Minibinder design against the flagellar protein FlgN

One tyrosine of FlgN meets the starting binder in two ways, packing against a phenylalanine and hydrogen bonding to a glutamate. It belongs to a long helical surface where hydrophobic patches alternate with charged side chains. The 85-residue binder lays two helices along this surface. All structures here are predictions, and every effect on binding is computed from them rather than measured.

Target sequence: MATKKPMSMDTLKPETEHIRKIILSGDPNKAMQQMMNTIDMLRGVYVEENEALYSADTKRFLGLQEKKLKAARHYQYGAEQLLERKDELQHIDIALKKQLAEKQEEFSGVMSENLKAIDRLRRGVYRLNDRIMTSARESARKNNVNYSAKGELNKNERPVSIGLSESA

Starting binder: MSDEEILEELMREWRELAMKMFLQMFLLKIMRQDGEDDPEGLEFLADEQERNLDKIRKAEEKFGELVDKRLKDLLKAIDDDDDEE

The two are predicted to dock like this:
């Protein structure tokens, strides 16, 4: 599907991403600067997301996803436009070429931190689950001793559907 | 499958996974307060949250690879023409 269709304005559909296509300048230096701005915006969102992940602020994490998706789309459209104009990239100032290389390294670092932050949160959930299982085994041992002594276990019914509803 | 299609698939997956992450962490907090009498329920939610985080991690890794590929393609295009004599 082409990025643009000769269709009426009543084709505005919210289910497809609300994509405002970035339009790069005809000047290759200005176009590269626009591209670097999209990289900076995307990197900035990842910095905020990493902060939310490290603090386990899941509400903030969720709230950043729309901003991340918009930044990712701007990045993608800019990159596509520049890659279609490869011949023009020969005329880019050397300072801008060096800046692009620096931004690639910075973004790689932010993505590495993102994966580390997710892994840290996964280990935290794993430790929570391990504590839950340890507590359950401890209660079962105590109940087994008490049951043999005279305890009556009151766990006769489980009508509770635990968190399987997606409407919470 | 084009890079654009892959990116759109990942974006859709991110929204869903992020929503599930928020809901599951919220439910874990509630269940921990009220549901220490239901360790099987708490274990189920913790397992689901760990699985969701694994999916988010894989999606972020794949997205990072796509972004990196684009940046490297741009750098290669510039480097091919950087040796101006």
């Amino acid at each position: 599907m082409a990025t643009k269709k000769p269709m009426s304005m009543d084709t505005l559909k919210p289910e497809t991403e609300h994509i405002r296509k970035i339009i790069l300048s005809g000047d290759p230096n200005k176009a590269m600067q626009q591209m670097m701005n999209t990289i900076d915006m995307l990197r900035g969102v990842y910095v905020e997301e990493n902060e939310a992940l490290y603090s386990a602020d899941t509400k903030r994490f969720l709230g950043l996803q729309e901003k991340k998706l918009k930044a990712a789309r701007h990045y993608q459209y800019g990159a596509e436009q520049l890659l279609e104009r490869k011949d023009e990239l020969q005329h880019i100032d050397i300072a801008l070429k060096k800046q692009l290389a620096e931004k690639q390294e910075e973004f790689s670092g932010v993505m590495s931190e993102n994966l580390k932050a997710i892994d840290r949160l996964r280990r935290g959930v794993y430790r929570l689950n391990d504590r839950i299982m340890t507590s359950a085994r401890e209660s079962a041992r105590k109940n087994n001793v008490n049951y043999s002594a005279k305890g009556e276990l009151n766990k006769n019914e489980r009508p509770v559907s635990i968190g399987l509803s997606e409407s919470a | 499958m084009s890079d654009e299609e892959i990116l759109e698939e990942l974006m859709r997956e991110w929204r869903e996974l992020a929503m599930k992450m928020f809901l599951q962490m919220f439910l874990l907090k509630i269940m921990r307060q009220d549901g220490e009498d239901d360790p099987e329920g708490l274990e189920f939610l913790a397992d689901e949250q760990e699985r969701n985080l694994d999916k988010i991690r894989k999606a972020e890794e794949k997205f990072g690879e796509l972004v990196d590929k684009r940046l490297k393609d741009l750098l290669k295009a510039i480097d091919d023409d950087d040796d101006e004599e």

Mutations always refer to the binder. Each design is compared with the parent sequence, meaning the best one found up to that point.

A18L/D38E changes an alanine in helix 1 that rests on target F61 and a loop aspartate with no stable partner. Predicted binding is weaker. L18 reaches target Q65 as well as F61, and E38 finds target I132, while binder I78 loses target L89. The added contacts do not explain the decline, and neither mutation can be singled out.

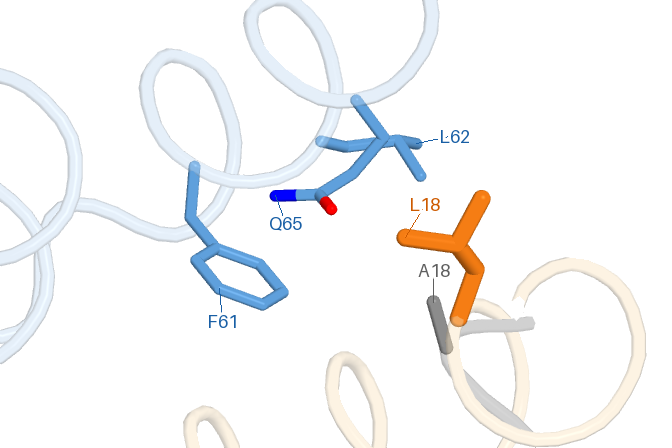
A18L beside target F61, L62 and Q65, with the old side chain gray, the new one orange and target residues blue. In every panel, a dashed line is a polar contact in that particular model; the text counts only contacts that most of the models share.

F22I replaces a helix 1 phenylalanine lying against target T58, K59 and L62. The swap is predicted to be tolerated, with little change, and the parent sequence stays. Isoleucine keeps T58 and trades the other two for F61, so this patch apparently does not require an aromatic ring.

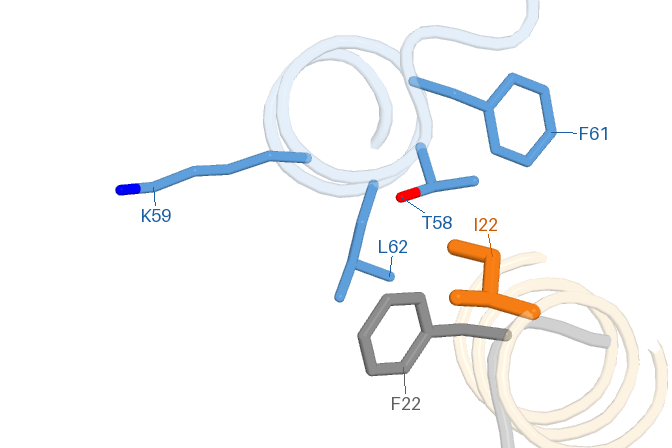
F22I with target T58, K59, F61 and L62.

F22V/F63W/L74A alters that same phenylalanine and two helix 2 residues: F63, which sits against target L42, Y46 and A72, and L74, which covers target M35, L82 and L83. This design is predicted to bind worse. The binder shifts, V22 gives up target K59, W63 leaves L42 and Y46 while reaching M111, and A74 loses M35. Binder V67 also loses its backbone hydrogen bond to target Y75. Resizing three hydrophobic side chains at once probably spoils the fit.

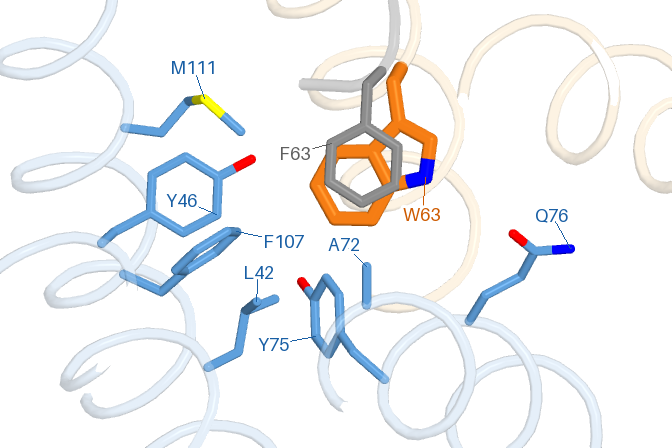
F63W among target L42, Y46, A72, Y75, Q76, F107 and M111.

D80G removes an aspartate that has no lasting target contact, in the loop after helix 2. It is predicted to strengthen binding, and the design becomes the parent sequence. Glycine only grazes target Q90, while nearby binder I78 exchanges target L89 for M32. A more flexible backbone, or one less charge in the acidic tail, may let the end of the helix settle.

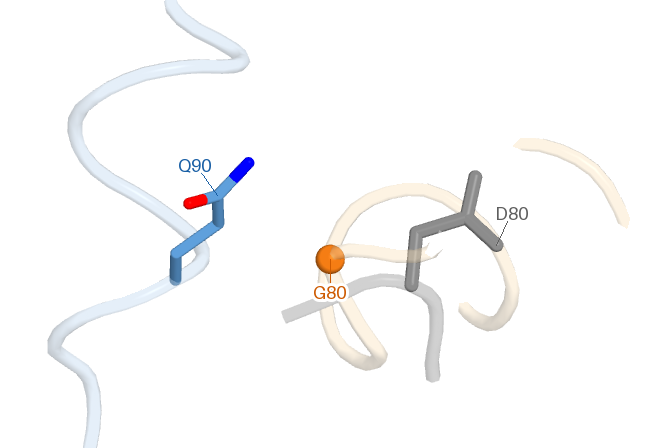
D80G near target Q90.

E8D shortens a helix 1 glutamate that forms a salt bridge with target R73. The mutation is expected to help and is carried forward. Aspartate keeps the bridge, and R73 gains packing with binder L7 and a backbone hydrogen bond with binder E4. The shorter acid may draw the arginine closer to the helix.

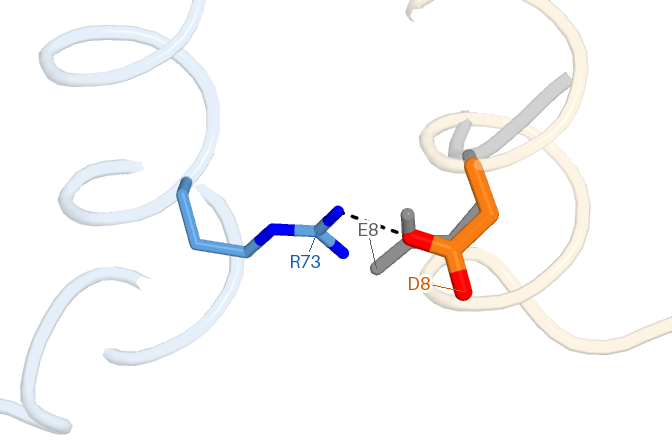
E8D with target R73.

L75V acts late in helix 2, where the leucine fits against target L100, A101 and Q104. It is predicted to weaken binding. Valine retains only L100, and binder D82 loses a salt bridge to target K86. The shorter, branched side chain probably covers less of the patch, and it is also a poorer helix former.

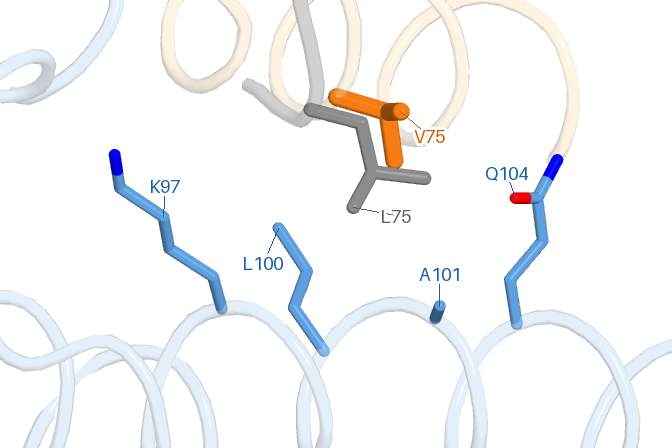
L75V with target K97, L100, A101 and Q104.

W14F/V67E/L75V combines that leucine mutation with two others. In helix 1, W14 lies on target K68 and L69. In helix 2, V67 contacts target Y75 and F107 and has a backbone hydrogen bond with Y75. Predicted binding is about the same, so the parent sequence stands. F14 moves to target Q65, and V75 holds L100 and Q104. E67 keeps the valine's contacts, adds target L42 and Y46, and hydrogen bonds to Y46, while binder E60 loses its own bond to that tyrosine. Something in the combination seems to offset the cost of L75V.

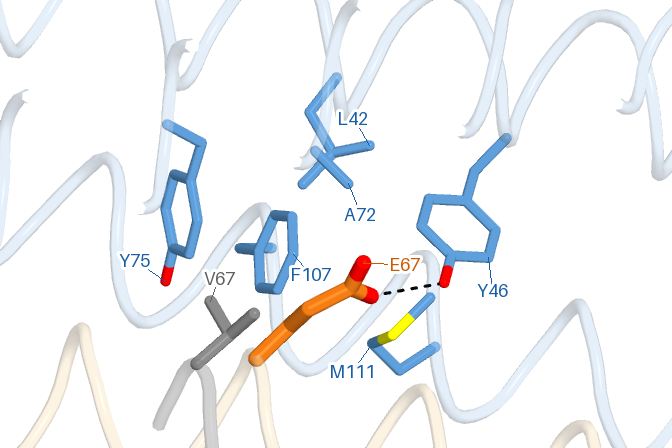
V67E within the triple mutant, with target L42, Y46, A72, Y75, F107 and M111.

V67E alone changes only the valine beside target Y75 and F107. It is predicted to be damaging. The glutamate again reaches target L42 and hydrogen bonds to Y46, but one bond may not repay the cost of placing a charge among hydrophobic side chains. Since V67E and L75V are each unfavorable alone, the neutral triple suggests that W14F compensates or that the effects are not additive.

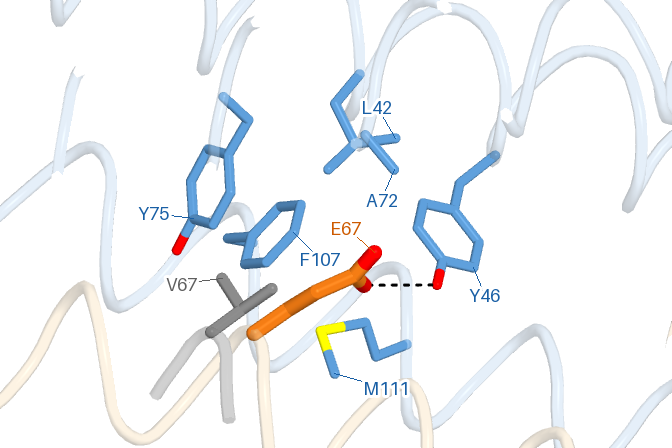
V67E as a single mutation, with target L42, Y46, A72, Y75, F107 and M111.

L28E puts an acid in place of a helix 1 leucine that makes no consistent contact with FlgN. The mutation is expected to hurt. Glutamate finds no partner either, and the salt bridge from binder D82 to target K86 disappears. Contacts at the mutated position offer no explanation, though the leucine may support the binder's own fold.

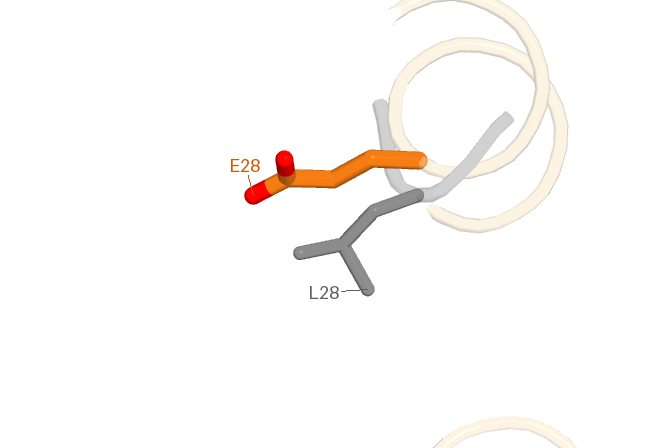
L28E with the old binder superimposed on the new pose and no target residue near enough to draw.

F22Y adds a hydroxyl to the ring that, in this parent sequence, touches target K59 and L62. Predicted binding hardly changes, and the mutation is not kept. Tyrosine holds both contacts and adds target T58. Together with F22I, this suggests that several sizable side chains can serve here. The D82 bridge to target K86 is lost here too, so its loss alone probably does not account for the decline with L28E.

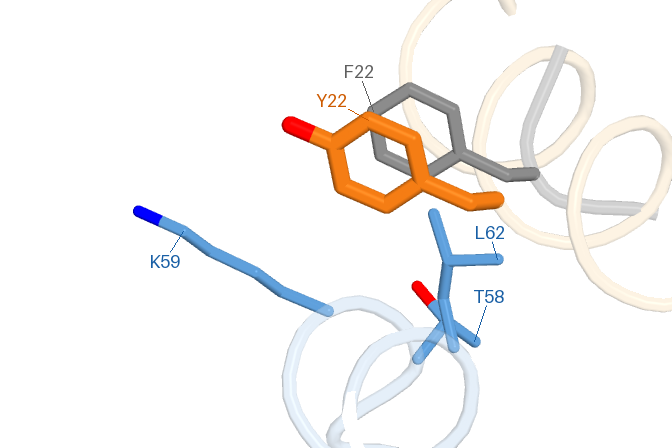
F22Y with target T58, K59 and L62.

L42N makes a polar residue of the binder leucine that leans on target I132 early in helix 2. The change is predicted to be tolerated without a gain, so the leucine stays. Asparagine hydrogen bonds to target N129 instead. This end of the interface offers both polar and hydrophobic partners, and one contact plausibly substitutes for the other.

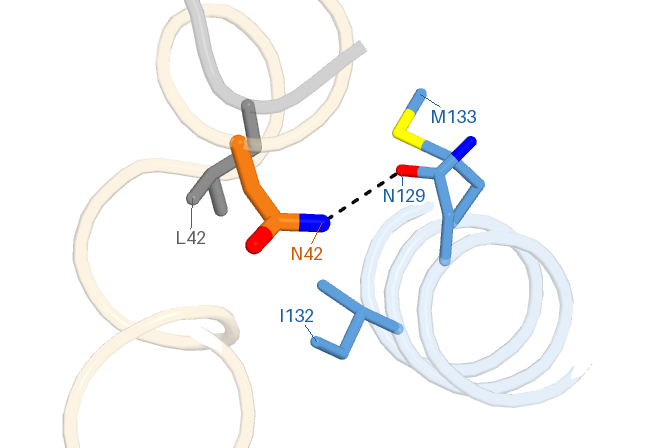
L42N with target N129, I132 and M133.

W14F/G64Q shrinks the tryptophan on target K68 and L69 and adds a side chain to a helix 2 glycine that only brushes target F107 and M111. The pair is predicted to be advantageous and enters the parent sequence. F14 makes just light contact with target F61, Q65 and K68. Q64 packs against target M111 and L115 and hydrogen bonds to the M111 backbone. Glutamine may fill a gap and steady the helix, but neither mutation is tested alone, so the gain belongs to the pair.

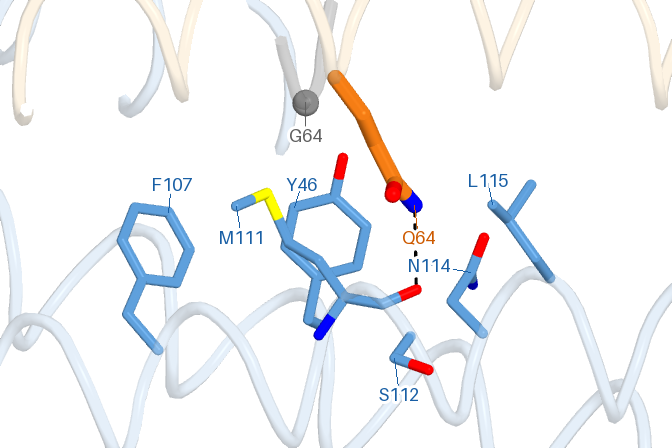
G64Q with target Y46, F107, M111, S112, N114 and L115.

R12K/E43D/D68R involves a helix 1 arginine with no regular target contact and two helix 2 acids, E43 against target M133 and D68 just within reach of target M111. Predicted binding is stronger, and all three mutations are carried forward. K12 remains unengaged, and D43 has a backbone hydrogen bond with target Y126. R68 lies along target S108 and M111 and hydrogen bonds to S108, including its backbone, and to S112. Binder M25 and L28 also gain target I132 and N129, respectively. Arginine's length and multiple donors suit a pair of serines, although its share of the gain is not isolated.

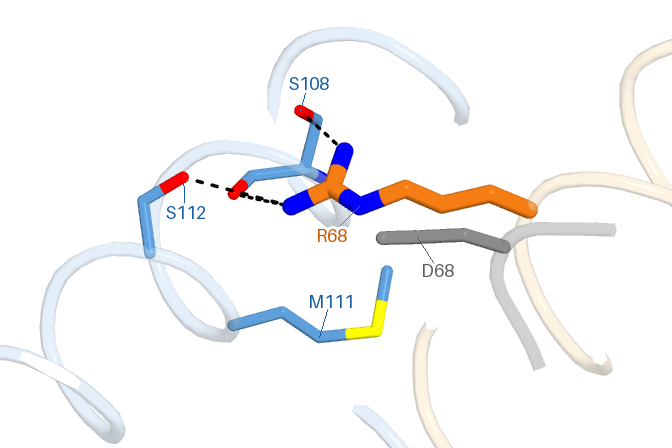
D68R with target S108, M111 and S112.

E4P/V67E/R70T changes the helix 1 glutamate now paired with target R73, the valine against target Y75, F107 and M111, and a helix 2 arginine lying on target Y75 and A79. The result is predicted to bind worse. P4 touches target E80 but cannot form the salt bridge, and E67 again hydrogen bonds to target Y46. T70 keeps Y75 and hydrogen bonds to target Q76 but loses A79. The missing bridge, the charge in a hydrophobic patch and the reduced packing could all contribute.

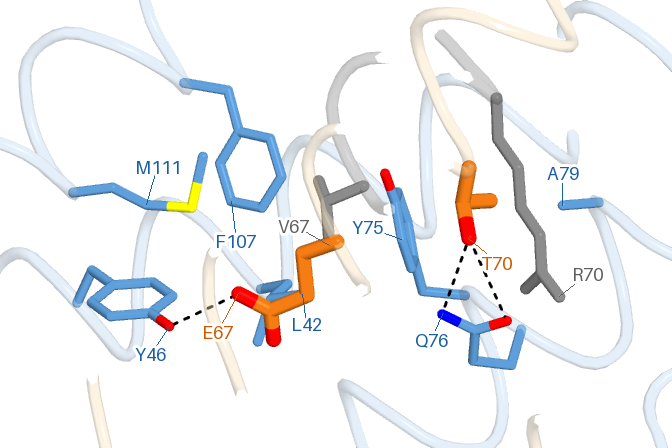
V67E and R70T with target L42, Y46, Y75, Q76, A79, F107 and M111.

E60A/K72S trims two helix 2 residues. E60 hydrogen bonds to target Y46, forms a salt bridge with target K68 and packs against Y46, N114, L115 and I118, though it sits near the like charge of target E49. K72 has no persistent partner. The pair is predicted to weaken binding. A60 only skims N114, L115 and I118, and S72 is in marginal contact with target Q104. Losing the glutamate's network is the likelier cause, apparently outweighing any relief from repulsion, but the two mutations are not separated.

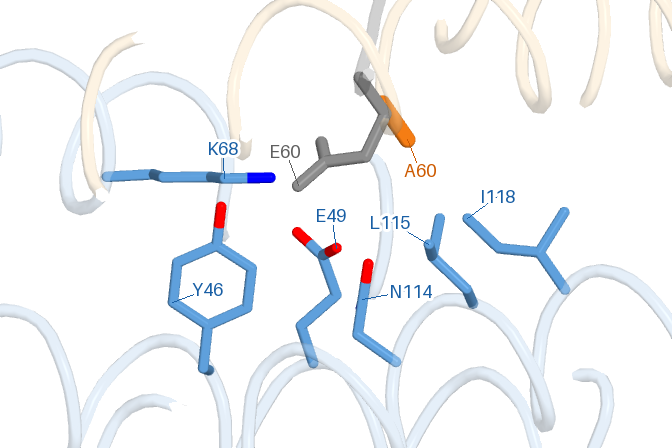
E60A with target Y46, E49, K68, N114, L115 and I118.

I78A cuts back the isoleucine at the end of helix 2, which rests on target K97 and L100 and has a backbone hydrogen bond with K97. Predicted binding is weaker. The hydrogen bond survives, but both packing contacts go. Hydrophobic bulk here probably helps hold down the end of the helix.

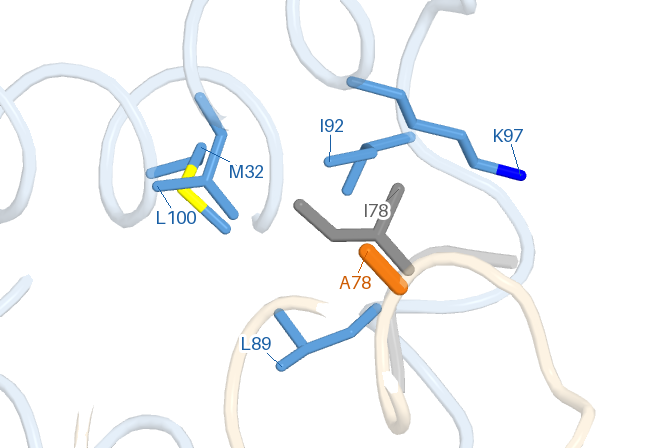
I78A with target M32, L89, I92, K97 and L100.

R70T alone shortens the arginine that spans target Y75 and A79. It is expected to hurt. Threonine keeps only Y75, and the salt bridge between binder E4 and target R73 is lost as well. Arginine's long aliphatic stem probably provides packing that a short, branched residue cannot, which also fits the outcome of E4P/V67E/R70T.

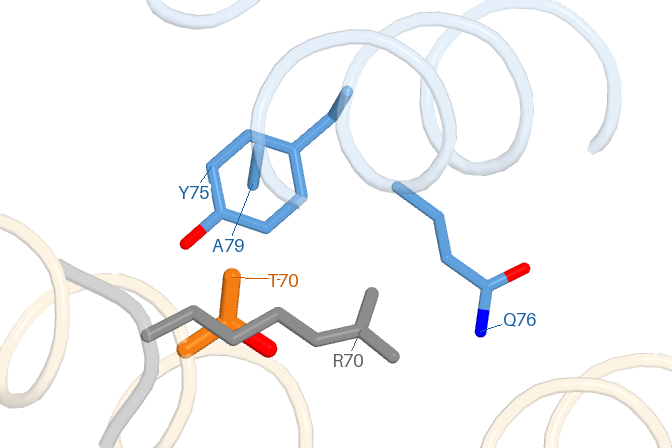
R70T with target Y75, Q76 and A79.

The best design overall carries E8D/R12K/W14F/E43D/G64Q/D68R/D80G. It is predicted to bind far better than the starting binder, and its modelled interface is a confident one.

Final binder: MSDEEILDELMKEFRELAMKMFLQMFLLKIMRQDGEDDPEGLDFLADEQERNLDKIRKAEEKFQELVRKRLKDLLKAIDGDDDEE

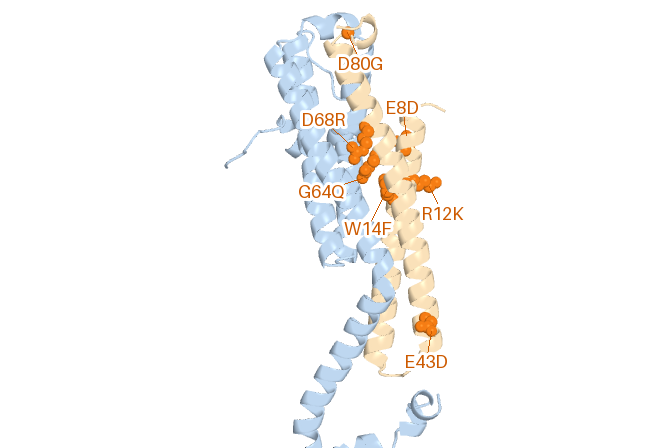
The final complex, with FlgN pale blue, the binder pale orange and side chains that differ from the start as orange spheres.

The predictions favor a binder whose second helix carries most of the interface. Hydrophobic residues suit its later turns: V67 against target Y75 and F107, L75 against target L100, A101 and Q104, and I78 against target K97 and L100. Binder F63 and L74 also cover hydrophobic patches, though they are changed only in combination. Long polar side chains that can also pack suit the positions between them. Binder E60 links target Y46 and K68, R70 lies across target Y75 and A79, and Q64 and R68, both introduced alongside other mutations, engage the target stretch from S108 to L115.

On helix 1, the predictions favor aspartate over glutamate at position 8, facing target R73, and accept phenylalanine, tyrosine or isoleucine at 22. Binder position 42 takes leucine or asparagine, and glycine is preferred to aspartate at 80. They disfavor glutamate at 28 or 67, shorter side chains at 70, 75 or 78, and the combinations that strip E60 or resize F63 and L74. An extra contact or hydrogen bond does not by itself mean stronger predicted binding, particularly when it brings a charge into a hydrophobic part of FlgN.